Antibody variants against chorismate mutase

Target, a chorismate mutase from Spirochaetota: MELPSTISAIRGAICVQDDVPEQIETAAATLYREILALNALQENEVAFLLITQTSDLKSRNPATGLRKAGYCALTPLFCMQELEIEGMLEKVIRMMVVVHHPMEKTVPVFMHGAEMLRPEFAHPSL

Starting antibody Fv: VH: QITLKESGPTLVKPTQTLTLTCTFSGFSVDDPRVRVSWIRQPPGKALEWLALIFSDDRKSNNPSLKSRLTVTKDTSKNQVVLTMTNMDPVDTATYYCARYQVPRLEFYWGQGTLVTVSS VL: DIQMTQSPSSLSTSVGDRVTITCRASQGVIFGVAWYQQKPGKAPKLLIYEASYLGSGVASRFSGSGSGTDFTFTISSLQPEDVATYFCQQYFNTVYTFGQGTKLEIK

Predicted starting complex, target first:
Amino acid sequence: MELPSTISAIRGAICVQDDVPEQIETAAATLYREILALNALQENEVAFLLITQTSDLKSRNPATGLRKAGYCALTPLFCMQELEIEGMLEKVIRMMVVVHHPMEKTVPVFMHGAEMLRPEFAHPSL
Amino acid sequence: QITLKESGPTLVKPTQTLTLTCTFSGFSVDDPRVRVSWIRQPPGKALEWLALIFSDDRKSNNPSLKSRLTVTKDTSKNQVVLTMTNMDPVDTATYYCARYQVPRLEFYWGQGTLVTVSS
Amino acid sequence: DIQMTQSPSSLSTSVGDRVTITCRASQGVIFGVAWYQQKPGKAPKLLIYEASYLGSGVASRFSGSGSGTDFTFTISSLQPEDVATYFCQQYFNTVYTFGQGTKLEIK
């Protein structure tokens, strides 16, 4: 029985130190670069990208960082402000990278303090 | 607590093959967020990157050194191994291994090992 | 591969002076640039990563800026212990490359 090809989704997050435009731009570009690198992806394998940031990050749209870095020239992307929810980690940019083919394994990427969202990825094993 | 230590011969004759081992403590070479590089520095000269290996065995070699380089990973020993064929006196250098890791983009370097290539 | 061209190759200046070293990439490297300090007989020490972030335990007189192809490393007020060779490195792609180095001396 043949089924349609599935897609894959890779999550990532990065904390920003201050609500400053350059820091938001740099963080977004760095996170995307590392998601591509750790998952062995070229940009043309990415179907689309969803980006969110917490309500305490207001000074810049994180997509601007990707565009300035030369990313996503042809890749659809959409940015959203996250709902403010009590107890959530502050100053976070989150990404969902959707790949237009199945992948046997994916590597989620959590950086610069965002690893607290997924403690199992914060503790390397030996 | 993170340490990297290079080991191998300090003297090699021309045409021989150099094998250097980098042994890691404080993290696993299988950690998907880690990648390891080999770098060398001839005495008094600039740093030259040699090779890179990811935890999933993807590799990248310095194209200027042709097919002389092989980098491999031994998960059971928590080691990365560099092999360089057809050594020449111009390959005399201090050889370093270095680890690059997400979630922080910090490089950790070994102390280096001087390899002298002479008759 | 991506060449990193560092300028100047050597620099001699006075304690307290502002020091500026530049590095130009042959292709865009976005923010994937590090700066290292190396003293004789020692492994390189990371000072700056991602073009502008200070490494752990690094003095605040060191800074970096730039994106794309043009990068600048600055020491705001030169101290005697800053005598060293400085290298830029790109790690944007999987073929990492270093600049040729800048030897910094005090007059």

The site spanned a target helix carrying T26, T30, R33, E34 and L38, a neighboring stretch from V107 to R118 that included a short strand, and a patch formed by K68, A69 and Y71. Antibody residues are marked VH or VL and numbered sequentially along each chain; unmarked residues belong to the target. All structures and binding effects were computed, and none was tested by experiment. Each variant was made from, and compared with, the best design so far, called the template.

1. The variant with R to W's smaller aromatic relative, Y, at VH position 33 was predicted to be a better binder than the starting template. In CDR-H1, arginine had lain against F121 and hydrogen-bonded to its backbone. Tyrosine instead nestled among L38, V107 and R118 and bonded to the P108 backbone. A ring with a polar tip probably suited this mix of nonpolar surface and exposed backbone. The mutation was kept.

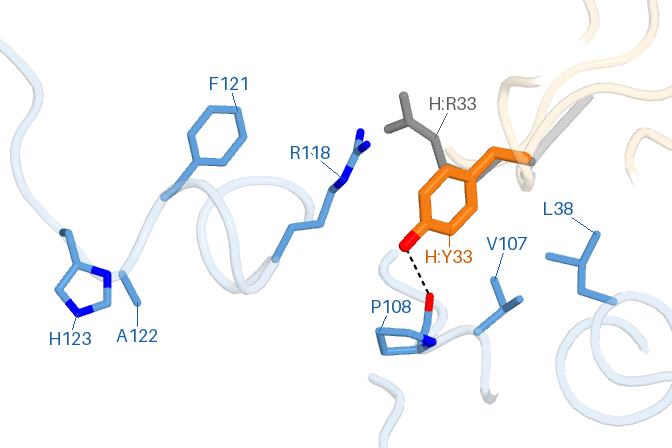
R to Y at VH position 33, with the old side chain gray, the new one orange, and target residues including L38, V107, P108 and F121 blue. The close-ups each come from a single predicted structure, whose polar contacts are dashed; the discussion ignores those that don't recur across predictions.

2. Bearing Y to F at both VH positions 33 and 100, the antibody was predicted to bind less strongly. The tyrosines had hydrogen-bonded to the P108 backbone and E34, respectively, and neither phenylalanine could be placed reliably. Losing the hydroxyls may have mattered, but the two effects could not be separated. The template stayed.

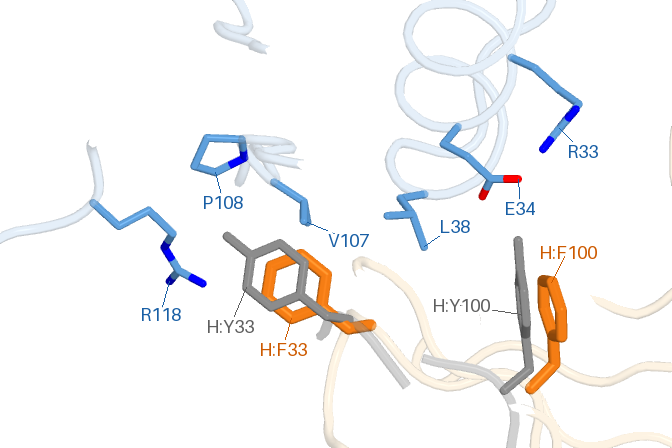
Y to F at VH positions 33 and 100, with target E34, L38, V107 and P108.

3. When Y to W at VL position 53 was introduced, the computed verdict was improvement. This CDR-L2 tyrosine had touched only H112, whereas tryptophan also reached I14, T26, A27 and T30. The larger ring seemed to bridge the target's helix and strands. This variant became the template.

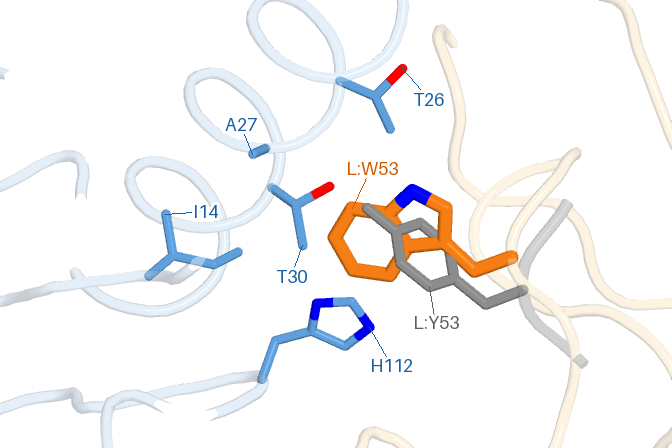
Y to W at VL position 53, with target I14, T26, A27, T30 and H112.

4. With R to K at VH position 35, the modeled antibody appeared roughly to match the template. Lysine preserved the salt bridge from CDR-H1 to E34, although VH L105 lost contact with that glutamate. Either positive side chain apparently served, and arginine was retained.

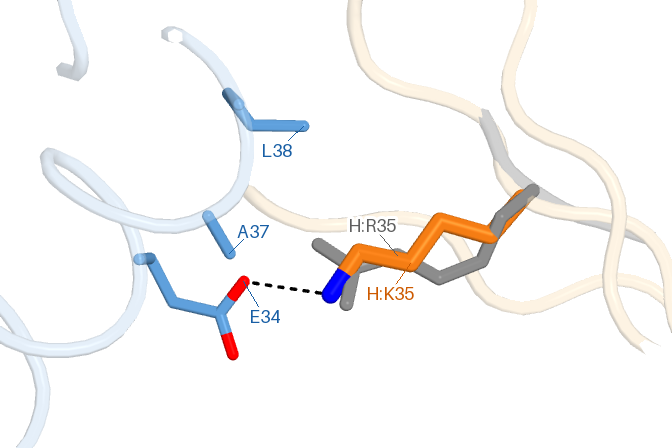
R to K at VH position 35, with target E34, A37 and L38.

5. Predicted binding with R to T at VH position 58 worsened sharply. The CDR-H2 arginine had hydrogen-bonded to the backbone of A37 and L38, near the helix end, and rested against A40. Threonine had no dependable placement and was probably too short to make those bonds. The mutation was dropped.

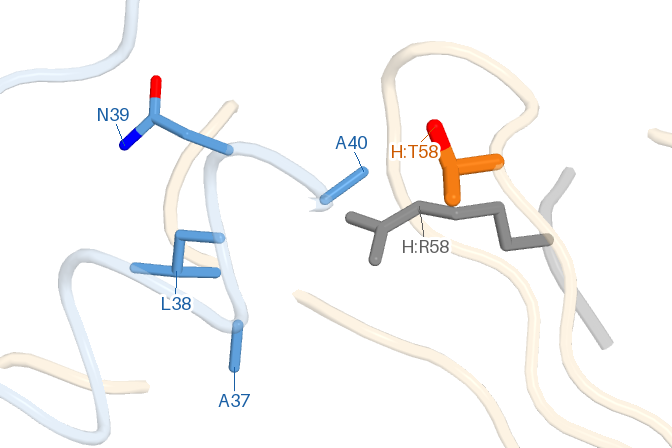
R to T at VH position 58, with target A37, L38, N39 and A40.

6. In the model, R to P at VH position 104 left the antibody about as sticky toward the target as before. Both residues merely grazed E115 from CDR-H3. Nearby, VH P103 gained contact with F110 but lost its backbone hydrogen bond to H112, while VH Y33 parted from R118 and VH L105 from E34. The template was unchanged.

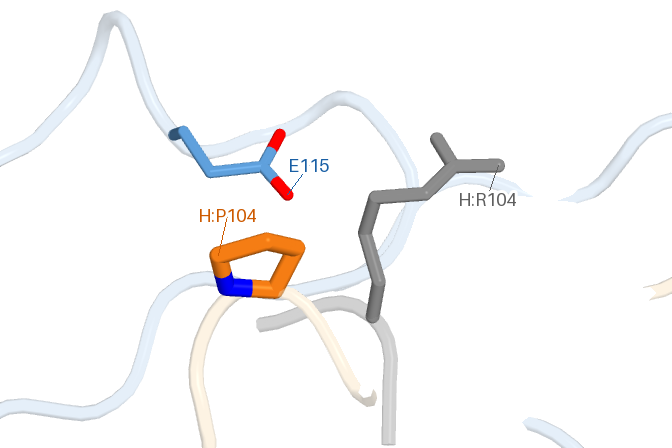
R to P at VH position 104, with target E115.

7. The variant with Y to N at VH position 100 was a better predicted binder than the template. Tyrosine had hydrogen-bonded to E34 from CDR-H3, whereas asparagine made no lasting contact with the target. The contacts did not explain the gain. Asparagine was carried forward.

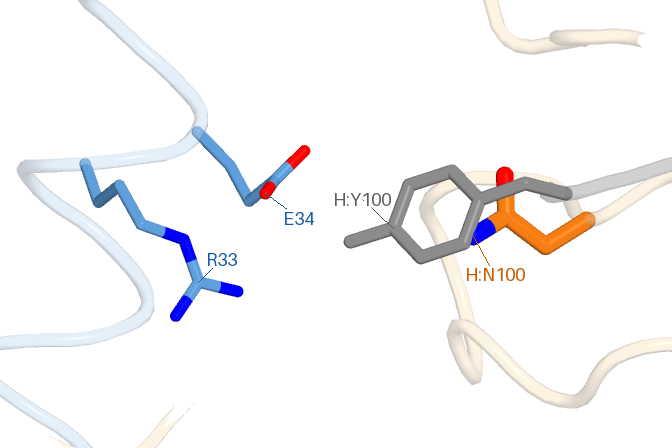
Y to N at VH position 100, with target R33 and E34.

8. Bearing P to V at VH position 103, the antibody was expected to bind with much the same strength. Proline had touched E115 and formed a backbone-to-backbone hydrogen bond with H112. Valine instead met E34, V109 and M111, and VH Y33 also reached V109, but VH V102 and VH L105 lost contacts. Gains and losses seemingly canceled, and proline stayed.

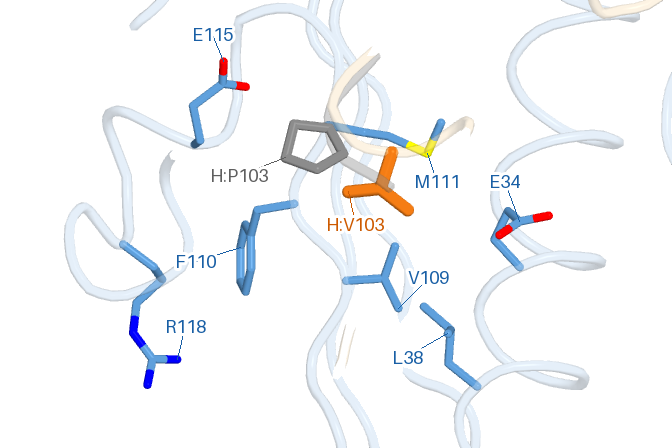
P to V at VH position 103, with target E34, V109, M111 and E115.

9. Once I to G at VL position 30 was introduced, the prediction was for stronger binding. The CDR-L1 isoleucine had leaned on A69 and Y71, while glycine only brushed A69. However, VL F92 now met Y71, VL Y91 met R33 and VL W53 met A27. Removing bulk may have let these aromatic residues settle closer. Glycine entered the template.

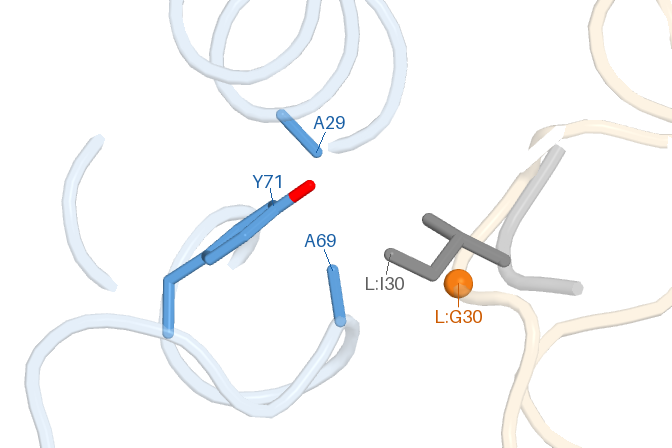
I to G at VL position 30, with target A29, A69 and Y71.

10. With P to L at VH position 103 and E to D at VL position 50, the modeled antibody appeared to underperform the template. Leucine kept the backbone bond to H112 but lost E115, and VH L105 shifted from E34 to H112. Aspartate preserved glutamate's hydrogen bond to T30 and salt bridge with R33. Neither mutation could be blamed alone, and neither was kept.

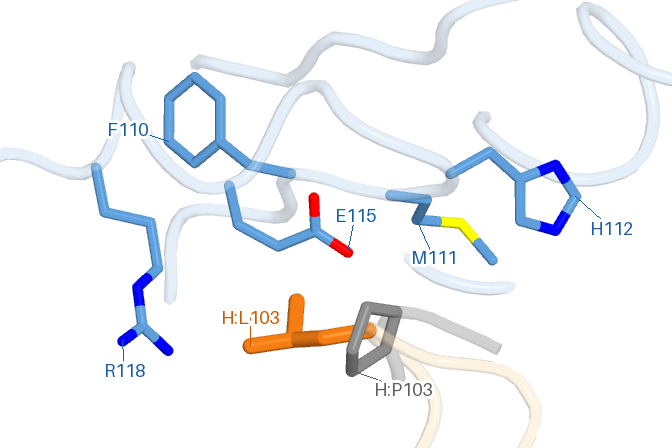
P to L at VH position 103, with target F110, M111, H112 and E115.

11. Computed binding with R to S at VH position 104 held about level. Arginine had made no stable contact in this template, and serine scarcely reached H112. VH P103 lost its bond to H112 and VL W53 its contact with I14. As with proline, the result suggested that this side chain contributed little. Serine was not adopted.

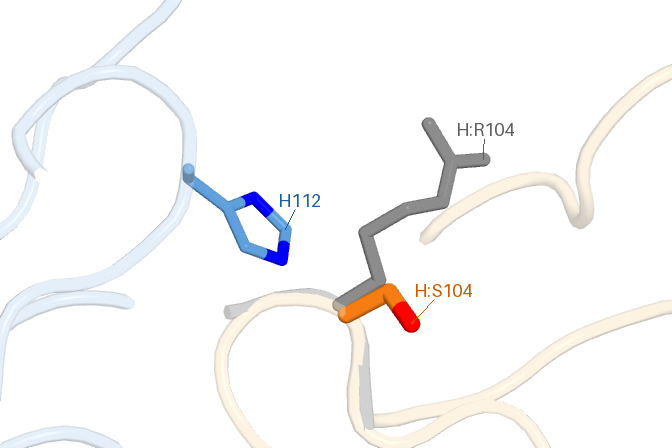
R to S at VH position 104, with target H112.

12. By prediction, F to Q at VL position 31 made the antibody far less sticky toward the target. The CDR-L1 phenylalanine had covered E25, T26, A29, K68 and A69. Glutamine reached only T26, and VL W53 exchanged I14, T26 and A27 for Q17. Glutamine's new hydrogen bond to T26 apparently could not replace a ring lying across two helices. Phenylalanine remained.

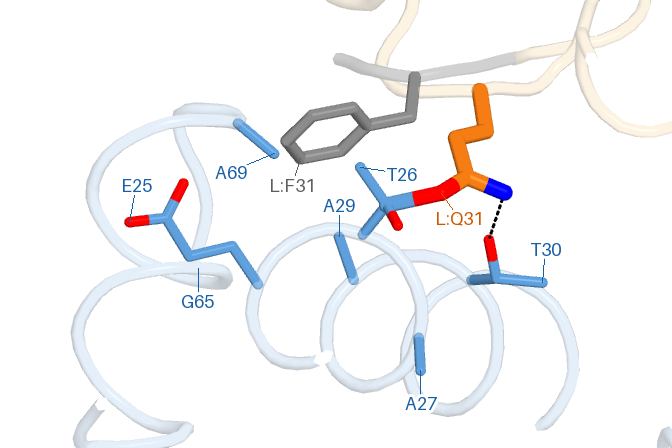
F to Q at VL position 31, with target E25, T26, A29 and A69.

13. The variant with N to Y at VH position 100 and P to S at VH position 103 was predicted to bind better than the template. Where asparagine had made no stable contact, the restored tyrosine hydrogen-bonded to R33 and E34. Serine kept proline's contacts with H112 and E115. VH Y33 gained a bond to the F110 backbone, although some packing was lost elsewhere. A more flexible loop may have accommodated tyrosine better, but neither mutation was tested alone on this template. Both were kept.

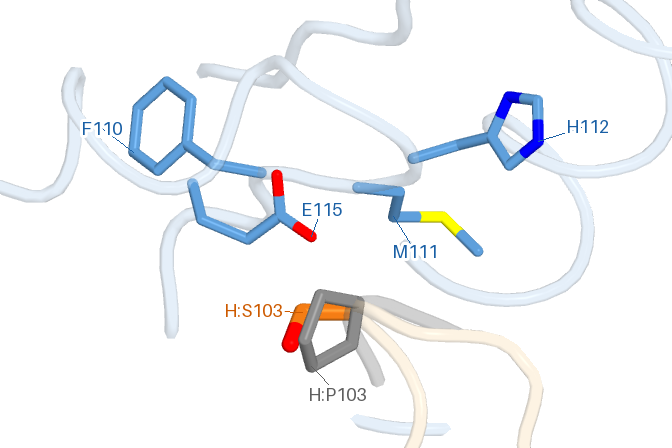
P to S at VH position 103, with target F110, M111, H112 and E115.

14. Bearing R to S at VH position 35 and F to L at VL position 31, the antibody was predicted to bind far less strongly. Serine gave up the salt bridge with E34. Leucine retained T26 but lost E25, A29 and K68, and VH Y33 and VH V102 also shed contacts. Either the missing charge or the missing ring could have contributed. The pair was discarded.

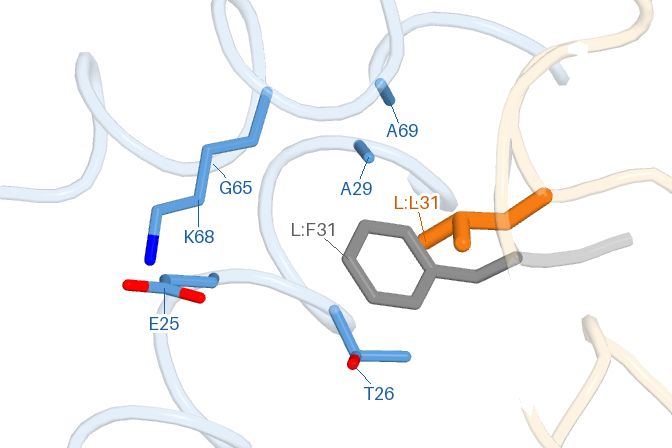
F to L at VL position 31, with target E25, T26, A29 and K68.

15. When G to Y at VL position 32 was introduced, the computed verdict was impairment. Glycine had only skimmed R33, while tyrosine pressed against it and hydrogen-bonded to A29 and T30. Yet VH R35 now lay near the like-charged R33, and the bonds from VH R58 to L38 and VH Y100 to E34 disappeared. Added bulk in CDR-L1 probably disturbed the fit of VH. The template stood.

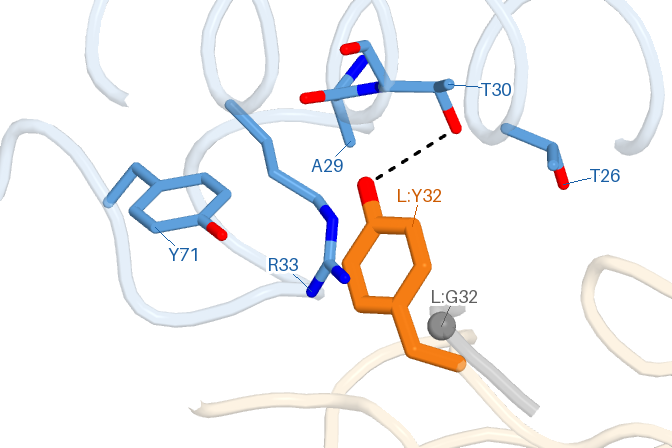
G to Y at VL position 32, with target A29, T30 and R33.

Variant 13 was the best overall and was predicted to bind far better than the start. It differed by VH Y33, VH S103, VL G30 and VL W53.

Its sequence: VH: QITLKESGPTLVKPTQTLTLTCTFSGFSVDDPYVRVSWIRQPPGKALEWLALIFSDDRKSNNPSLKSRLTVTKDTSKNQVVLTMTNMDPVDTATYYCARYQVSRLEFYWGQGTLVTVSS VL: DIQMTQSPSSLSTSVGDRVTITCRASQGVGFGVAWYQQKPGKAPKLLIYEASWLGSGVASRFSGSGSGTDFTFTISSLQPEDVATYFCQQYFNTVYTFGQGTKLEIK

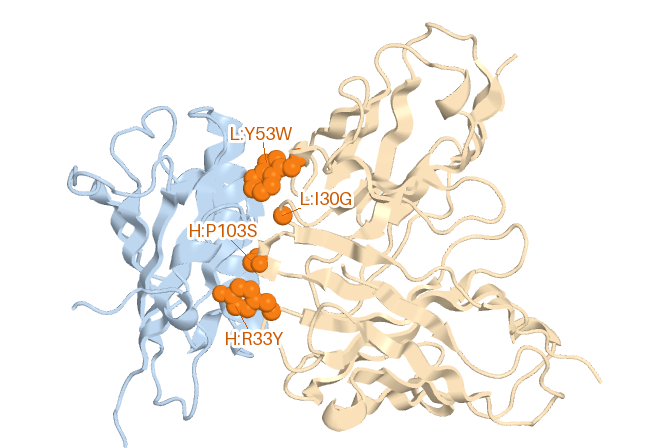
The final complex, with the target pale blue, the antibody pale orange, and side chains that differ from the start as orange spheres.

The predictions favored aromatic residues at the edges of the site: tyrosine at VH 33 against L38 and the backbone of P108 and F110, tryptophan at VL 53 between T26 and H112, and phenylalanine at VL 31 across two helices. They also favored a long hydrogen-bond donor at VH 58 and retained complementary charges, with arginine or lysine at VH 35 facing E34 and an acid at VL 50 facing R33. In CDR-H3, the preferred arrangement paired VH Y100 with VH S103, while nonpolar VH V102 and VH L105 covered M111; VH 104 tolerated change. The predictions argued against shortening VH R58, replacing the ring at VL 31, or placing bulk at VL 30 or VL 32, even where the larger side chain made more contacts of its own.